The target is thioredoxin-dependent peroxiredoxin, and the sequence shown may be one domain of it.

Target: MEGCLRVGQDAPDFMATAVYDQEFKTIKLSDYAGSKYVVLFFYPLDFTFVCPTEITAFSDRYEDFAALETEILGVSVDSEFSHLAWIQTERKSGGVGDLAYPLVSDIKKEISTAYNVLDPDAGVALRGLFIIDKEGVIQYATINNLSFGRNVDETLRTLQAIQYVQSHPDEVCPAGWQPGDKTMTPDPVKSKEFFAEV

Starting binder, a 76-residue minibinder: SLEMFDIFIDAEELMVEQNPDEDDYLEEAIRLARYFKAILDEVDEDDEDYEFAKEMKEMLEALEEEAKELLEENNQ

Predicted starting complex, target first:
């Protein structure tokens, strides 16, 4: 399939208007390379019912990501005008309030198309989430259908697993790994030490 | 709540007002107006929010028509 996005490939770059700190700003994804990981997540539309719960959950946990040298970018096909109004609207009134991270406008649908998360019939993004490392490489991707959101704790767990194995290239994180758990060395002799303790 | 639709519509009206020659913005305003009208069409006549939903649909119709007129002018 042409245009299939794969983990292990360079993340498609983009330059787009975003909303942060009550202002319109230009965001270029490749500007984070060399300095930060990026959690890039897509959602279908501002001013809907499922999206605010995810948007606010990531914002409430932003400091956990910042402590891991990670930026968060939210993307939808809405304009920057919609994004601004949404962050200026209180959570109890259907908004998301001020956010700790930018919302990116994909008005041309080019970003959602490049990440293969655009629903062409509905013209909105599916709930894709990508973790992009400091070299601009996609390390993790999920795509949820429109009716259910993502789990911030799982995003944090996965981010930490990625960072751990990148700093420990001889080790792998087994299923369900949490920070602080044992890891494996993918070698027939050394891996036996791990399985002997299982 | 349906109150967020009024806020959304105001933001879209501002977008169109400030960018009357930006076809991508006008096309998205048309599409989103149709999308949210279809959602609001599901509100039953017996619902306590029916009259509010009707009012919001009327505003979305006006937004759609304005964006269509501007889009046509841009393509003459």

All structures and effects described here are computed from modelled interfaces; none has been measured by experiment.

The first design changes I to Y at position 7, E to N at position 12 and L to G at position 14, all in the binder's helix 1. Compared with the starting design, the three together produce much looser predicted binding. Y7 keeps I7's contact with target F47 and adds T89 and S93, while N12 loses E12's marginal contact with S79 and S82. L14 had rested against F81, and G14 no longer reaches the target. A likely contributor is that glycine has no side chain to cover that aromatic ring. The starting design remains the best.

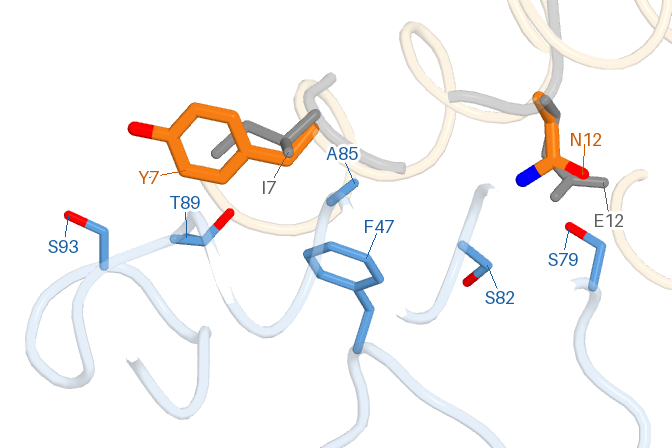
I7Y and E12N near target residues F47, S79, S82, A85, T89 and S93, with the old side chains in gray, the new in orange and the target in blue. The close-ups each come from a single predicted structure, whose polar contacts are dashed; the discussion ignores those that don't recur across predictions.

The second design changes M to E at position 4 and M to I at position 15, both in helix 1, and Y to R at position 25 in helix 2. Model output for this set: severely impaired binding to the target. M4 had covered F47, F49 and G94, M15 had met S79 and F81, and Y25 had hydrogen-bonded to E80 while touching F81 and I107. The variant yields no binding arrangement the model trusts, so its new contacts cannot be read. Placing charges at two largely nonpolar contacts probably hurts. The starting design stays in place.

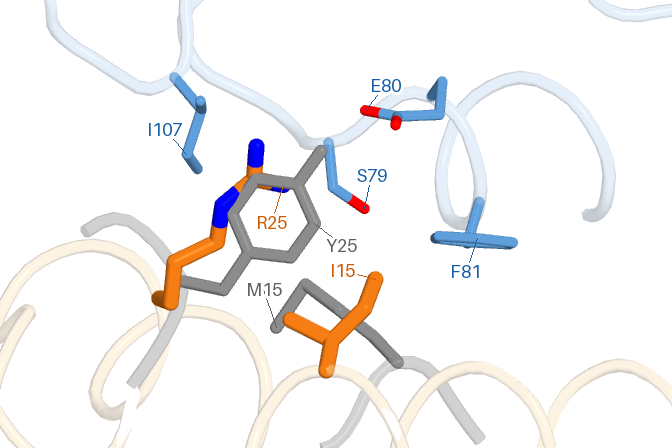
Y25R and M15I beside target residues S79, E80, F81 and I107.

In the third design, M becomes E at position 15, Y becomes H at position 25, and A becomes G at position 38 in helix 2. Once these mutations are made, the interaction with the target is predicted to be badly undermined. E15 still touches S79 and F81 and even gains a hydrogen bond to S79. H25 keeps only I107, losing E80 and F81. Position 38 has no steady target contact either way. The smaller histidine ring may simply cover less than tyrosine. The starting design is still the one to beat.

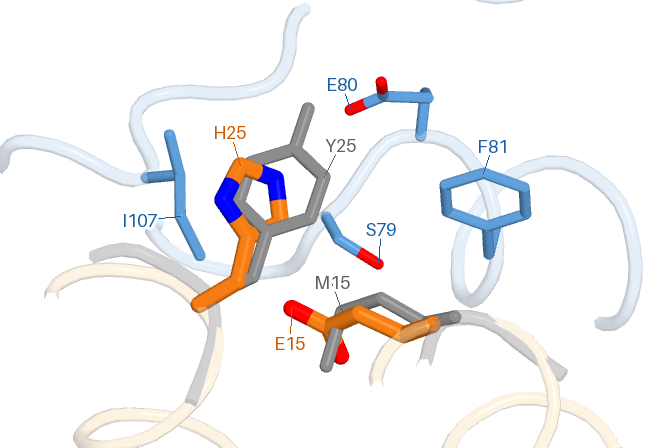
Y25H and M15E beside target residues S79, E80, F81 and I107.

The fourth design stays in helix 2, with Y to M at position 25 and E to R at position 28. After both mutations, the predicted affinity for the target is far lower. E28 had formed a salt bridge with K109 and touched I107; Y25 had its contacts with E80, F81 and I107. The model no longer settles on a reliable pose. One plausible reason is charge: R28 would bring a positive group towards a lysine that E28 had paired with. The mutations are not separated, and neither is kept.

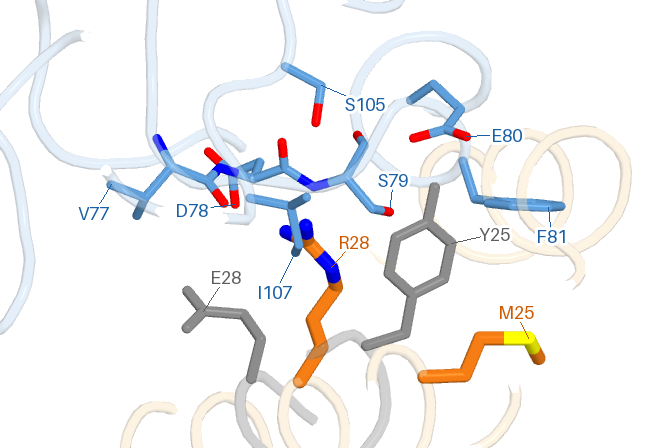
Y25M and E28R, laid onto the earlier design's pose, near target residues V77, D78, S79, E80, F81, S105 and I107.

The fifth design combines L to F at position 14 and Q to A at position 18, both in helix 1, with F to V at position 36 in helix 2. Together they produce much looser predicted binding than the best design so far. F14 keeps the contact with F81, and Y25 gains one with S79. However, A18 loses Q18's contact with F81, and V36 loses F36's contact with L45. The two shorter side chains probably leave part of the target uncovered. The starting design is retained.

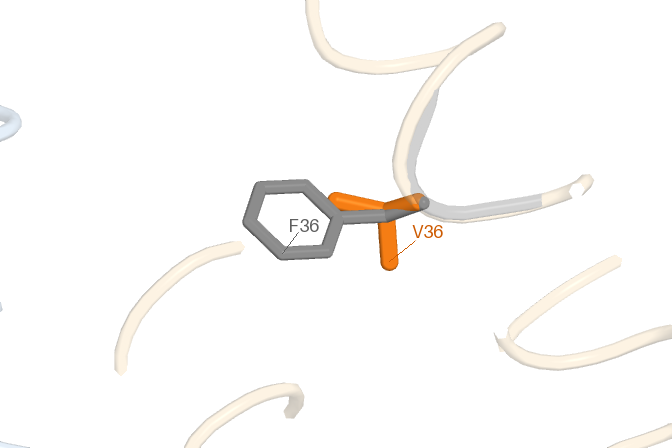
F36V in helix 2, with the old binder laid onto the new pose and no target residue close enough to be drawn.

The sixth design changes M to I at position 4, L to F at position 14 and D to E at position 24, which sits in helix 2. Model output for the trio: impaired binding, though the drop is less drastic than in the designs above. I4 keeps F47 and G94 but exchanges F49 for T89, and F14 still covers F81. E24 touches K108 without D24's salt bridge. Elsewhere, E28 gives up its salt bridge with K109 for contacts with D78 and S79, including a hydrogen bond to the S79 backbone. I7 loses F47, and R31 loses its hydrogen bond to the A122 backbone. With so many exchanges, no single cause stands out. Nothing carries forward.

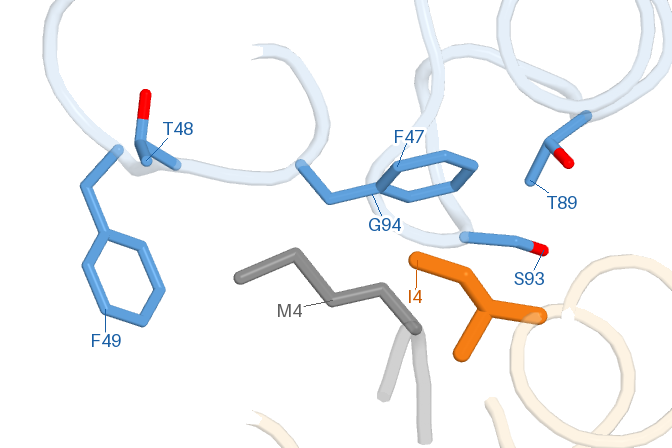
M4I near target residues F47, T48, F49, T89, S93 and G94.

The seventh design makes two mutations, Q to E at position 18 and E to Q at position 28. Once they are made, the interaction with the target is predicted to be strengthened. E18 still rests on F81. Q28 loses the salt bridge with K109, keeps I107 and hydrogen-bonds to the backbone of V77, while Y25 adds S79. An uncharged amide may suit this mixed surface at least as well as a carboxylate, although the pair was changed together. This becomes the best design so far, and E18 and Q28 carry forward.

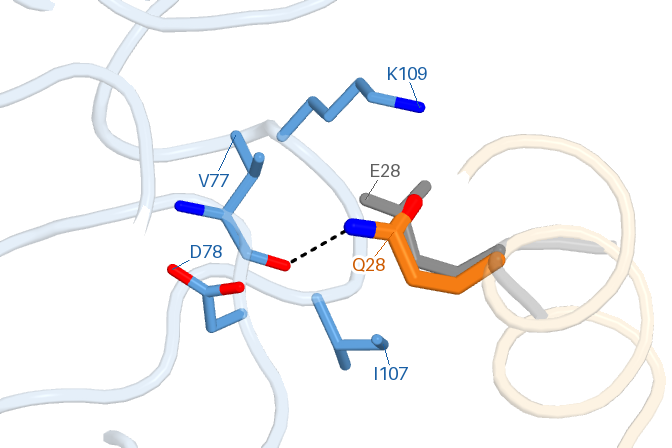
E28Q near target residues V77, D78, I107 and K109.

The eighth design places E at position 15 instead of M, M at position 37 instead of K, and R at position 66 instead of E. After these mutations, the predicted affinity is far lower. K37, in helix 2, and E66, in helix 3, had no steady contact with the target, whereas M15 touched S79 and F81. The model finds no dependable pose. A negative charge at position 15 is the likelier problem, but the other two mutations are not excluded. The best design so far is unchanged.

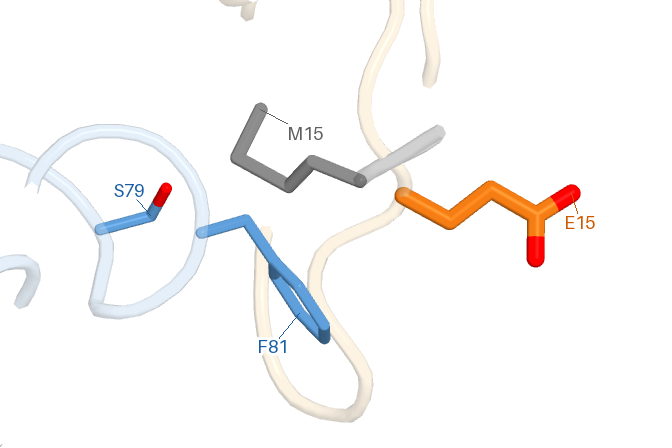
M15E beside target residues S79 and F81.

The ninth design changes E to Y at position 12 in helix 1 and M to Q at position 59 in helix 3. This pair, compared with the best design so far, produces much looser predicted binding. Yet Y12 gains a hydrogen bond to D78 and a firm contact with S82, and D24 trades its packing against K108 for a salt bridge with it. Position 59 meets no target residue before or after. The contacts do not explain the loss, and neither mutation is kept.

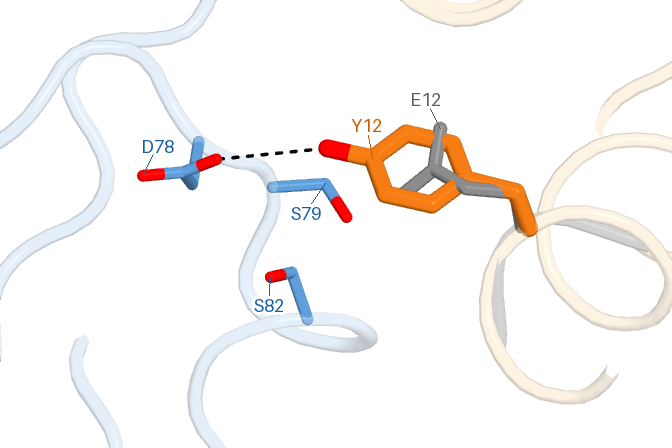
E12Y near target residues D78, S79 and S82.

The tenth design alters helix 1 at three places: I to M at position 7, L to Y at position 14 and M to S at position 15. Model output here is binding essentially unaltered from the best design so far. M7 leaves F47 for glancing contact with A85, Q88 and T89. Y14 and S15 both still touch F81, though S15 loses S79. D24 gains I107, and Q28 loses its hydrogen bond to the V77 backbone. Keeping an aromatic or nonpolar group over F81 may help offset the losses. Without a gain, the design is not adopted.

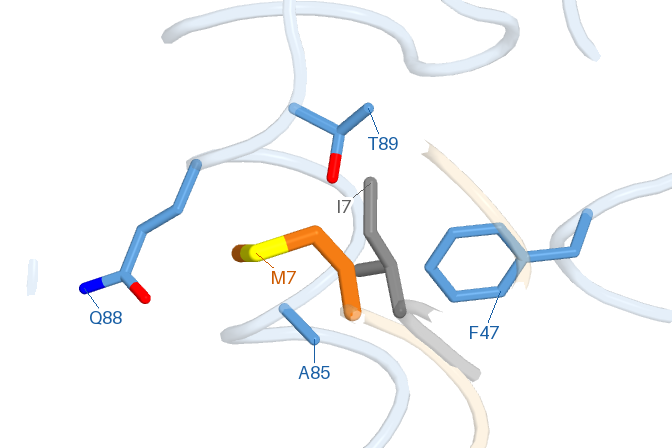
I7M near target residues F47, A85, Q88 and T89.

The eleventh design changes F to A at position 8 in helix 1, I to E at position 39 in helix 2 and N to H at position 75 in helix 3. Once all three are in place, the interaction is predicted to be strengthened. A8 still touches F47 despite its smaller size. E39 only grazes F49, where I39 had no steady contact, and H75 meets nothing. Y35 gains T48, while Q28 loses its hydrogen bond to the V77 backbone. These contacts do not clearly account for the gain. All three mutations carry forward in a new best design.

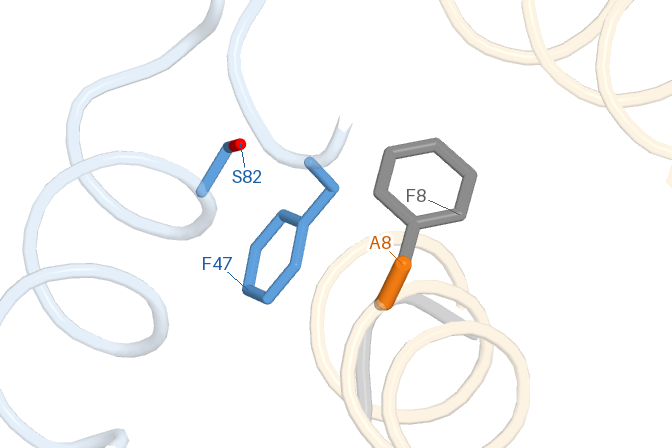
F8A near target residues F47 and S82.

The twelfth design puts L in place of A at position 8, V in place of I at position 9 and A in place of N at position 19. After these changes, the predicted affinity is far lower. A8 had touched F47; I9 had no steady target contact; N19, in the loop after helix 1, only brushed F81. No trustworthy pose emerges. Extra bulk at position 8 is an incomplete explanation, since the still larger F8 was accommodated in earlier designs. The best design so far keeps A8, I9 and N19.

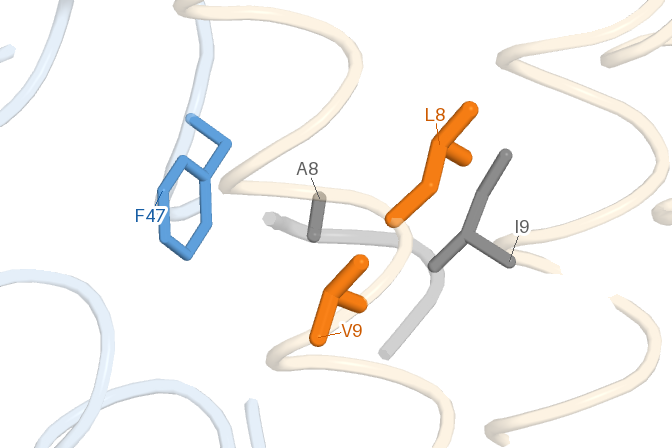
A8L and I9V, laid onto the earlier design's pose, near target residue F47.

The thirteenth design introduces two tyrosines, replacing A at position 11 in helix 1 and Q at position 28 in helix 2. The pair produces much looser predicted binding than the best design so far. A11 had lain lightly against F81, S82 and A85, and Q28 had touched I107. The model loses confidence in the pose. Y11 may be too large for a place where alanine already sits close to the target, but Y28 changed with it. Neither is retained.

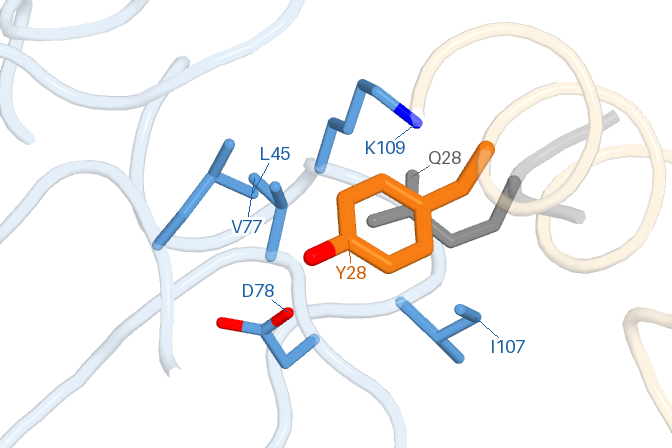
Q28Y, laid onto the earlier design's pose, near target residues L45, V77, D78, I107 and K109.

The fourteenth design changes I to V at position 7, Y to V at position 35 and F to W at position 36, the last two in helix 2. Model output for the set: binding about the same as before. V7 keeps F47, and W36 retains F36's slight contact with it. V35 loses Y35's contacts with L45 and T48. That loss may matter little, or another mutation may offset it. The best design so far stands.

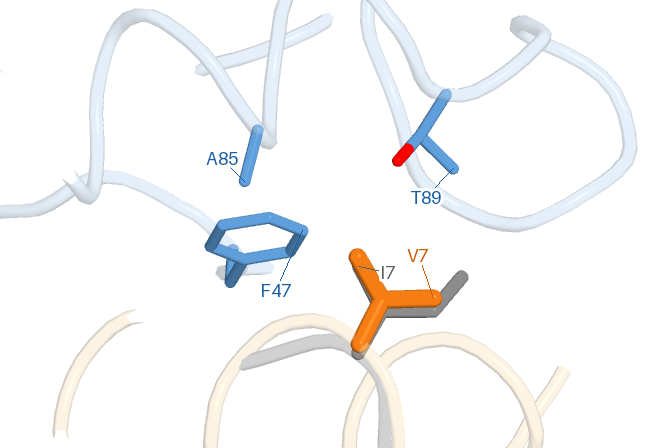
I7V near target residues F47, A85 and T89.

The fifteenth design changes I to P at position 7, E to Y at position 12 and M to Q at position 15, all in helix 1. Once these are made, the interaction is predicted to be strengthened. P7 exchanges F47 for T89, and Y12 lightly touches F47 and S82. Q15 keeps S79 and F81 and adds a hydrogen bond to S79. Nearby, E3 now touches S93, and M4 forms a backbone-to-backbone hydrogen bond with the same residue. Q15's polar yet uncharged side chain plausibly suits both serine and the ring beside it. All three mutations carry forward in the new best design.

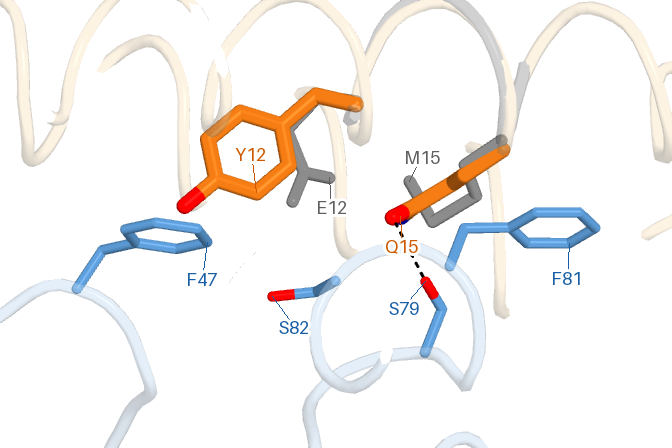
M15Q and E12Y near target residues F47, S79, F81 and S82.

The sixteenth design changes E to H at position 3, M to H at position 4 and A to L at position 11. After these mutations, the predicted affinity is far lower, and the binder shifts on the target. H3 loses E3's hydrogen bond and contact with S93. H4 gives up F47, G94 and the backbone hydrogen bond for contacts with T89 and S93. L11 gains L84 and A85. New contacts by Y12, E22 and Q28 do not make up for this. Replacing nonpolar M4 with a more polar ring probably weakens its hold on F47. The previous best is kept.

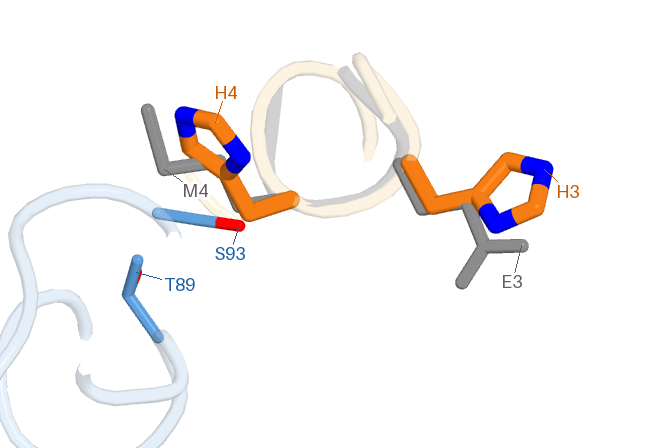
M4H and E3H near target residues T89 and S93, with the old binder laid onto the new pose.

The seventeenth design has N for A at position 11, F for Q at position 15 and K for F at position 36. Together they produce much looser predicted binding than the best design so far, again with a shifted pose. N11 and F15 both touch F81, but F15 loses Q15's hydrogen bond and contact with S79. K36 barely reaches F47, E3 loses S93 and M4 loses F47. The loss of polar pairing at S79 is one possible contributor. None of the three is adopted.

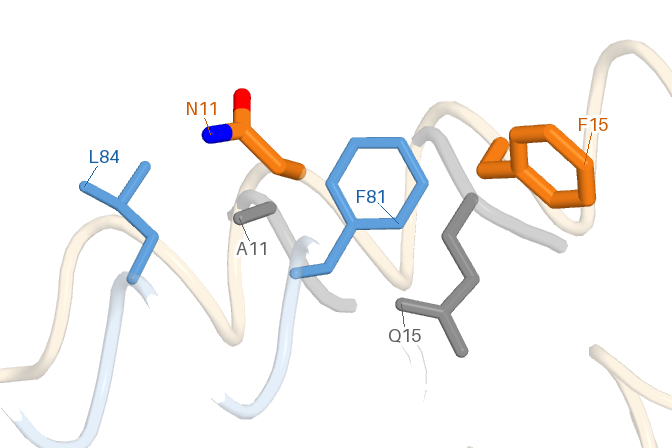
Q15F and A11N near target residues F81 and L84, with the old binder laid onto the new pose.

The eighteenth design changes M to F at position 4, Q to F at position 28 and L to Q at position 32 in helix 2. Model output: binding about the same as the best design so far. F4 keeps M4's contacts and adds F49; F28 adds L45 and D78 to V77 and I107. Q32 retains only a slight touch on L45, while P7 loses T89 and Y35 loses L45. Added aromatic surface may be balancing those losses. The design is not carried forward.

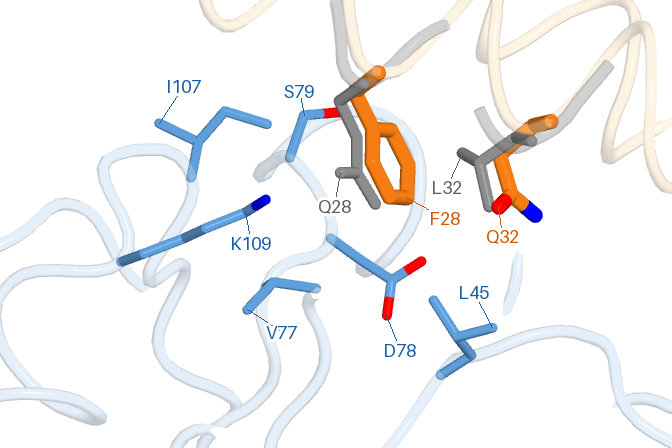
Q28F and L32Q near target residues L45, V77, D78, S79, I107 and K109.

The best design overall is therefore the fifteenth, predicted to bind far better than the starting design. It carries P7, A8, Y12, Q15, E18, Q28, E39 and H75: SLEMFDPAIDAYELQVEENPDEDDYLEQAIRLARYFKAELDEVDEDDEDYEFAKEMKEMLEALEEEAKELLEENHQ

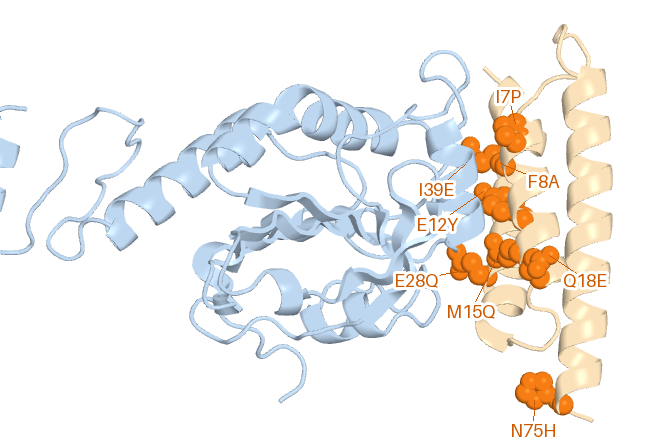
The whole final complex, with the target in pale blue, the binder in pale orange and the side chains that differ from the start as orange spheres.

For this target, the predictions favor a binder whose helix 1 covers F47 and F81 while meeting S79 and S93 with polar groups. Position 4 wants a nonpolar side chain, M or F; E and H appear only in much weaker designs. Position 14 should cover F81, with L the safest choice, and position 15 favors neutral Q, with S tolerated alongside other changes. E at 15 fails in two different combinations. A is best left at position 11, since Y, L and N all accompany large losses.

In helix 2, Y25 deserves protection: R, H and M each coincide with a large loss. D24 can pair with K108, Q28 suits the V77 and I107 surface, and position 36 favors an aromatic side chain over V or K. Positions 32 and 35 look more forgiving. Avoid R at 28, near K109. Y12 depends on its surroundings, appearing in both a much weaker design and the best one. Most mutations were made in groups, so these are leads to test singly, not settled rules.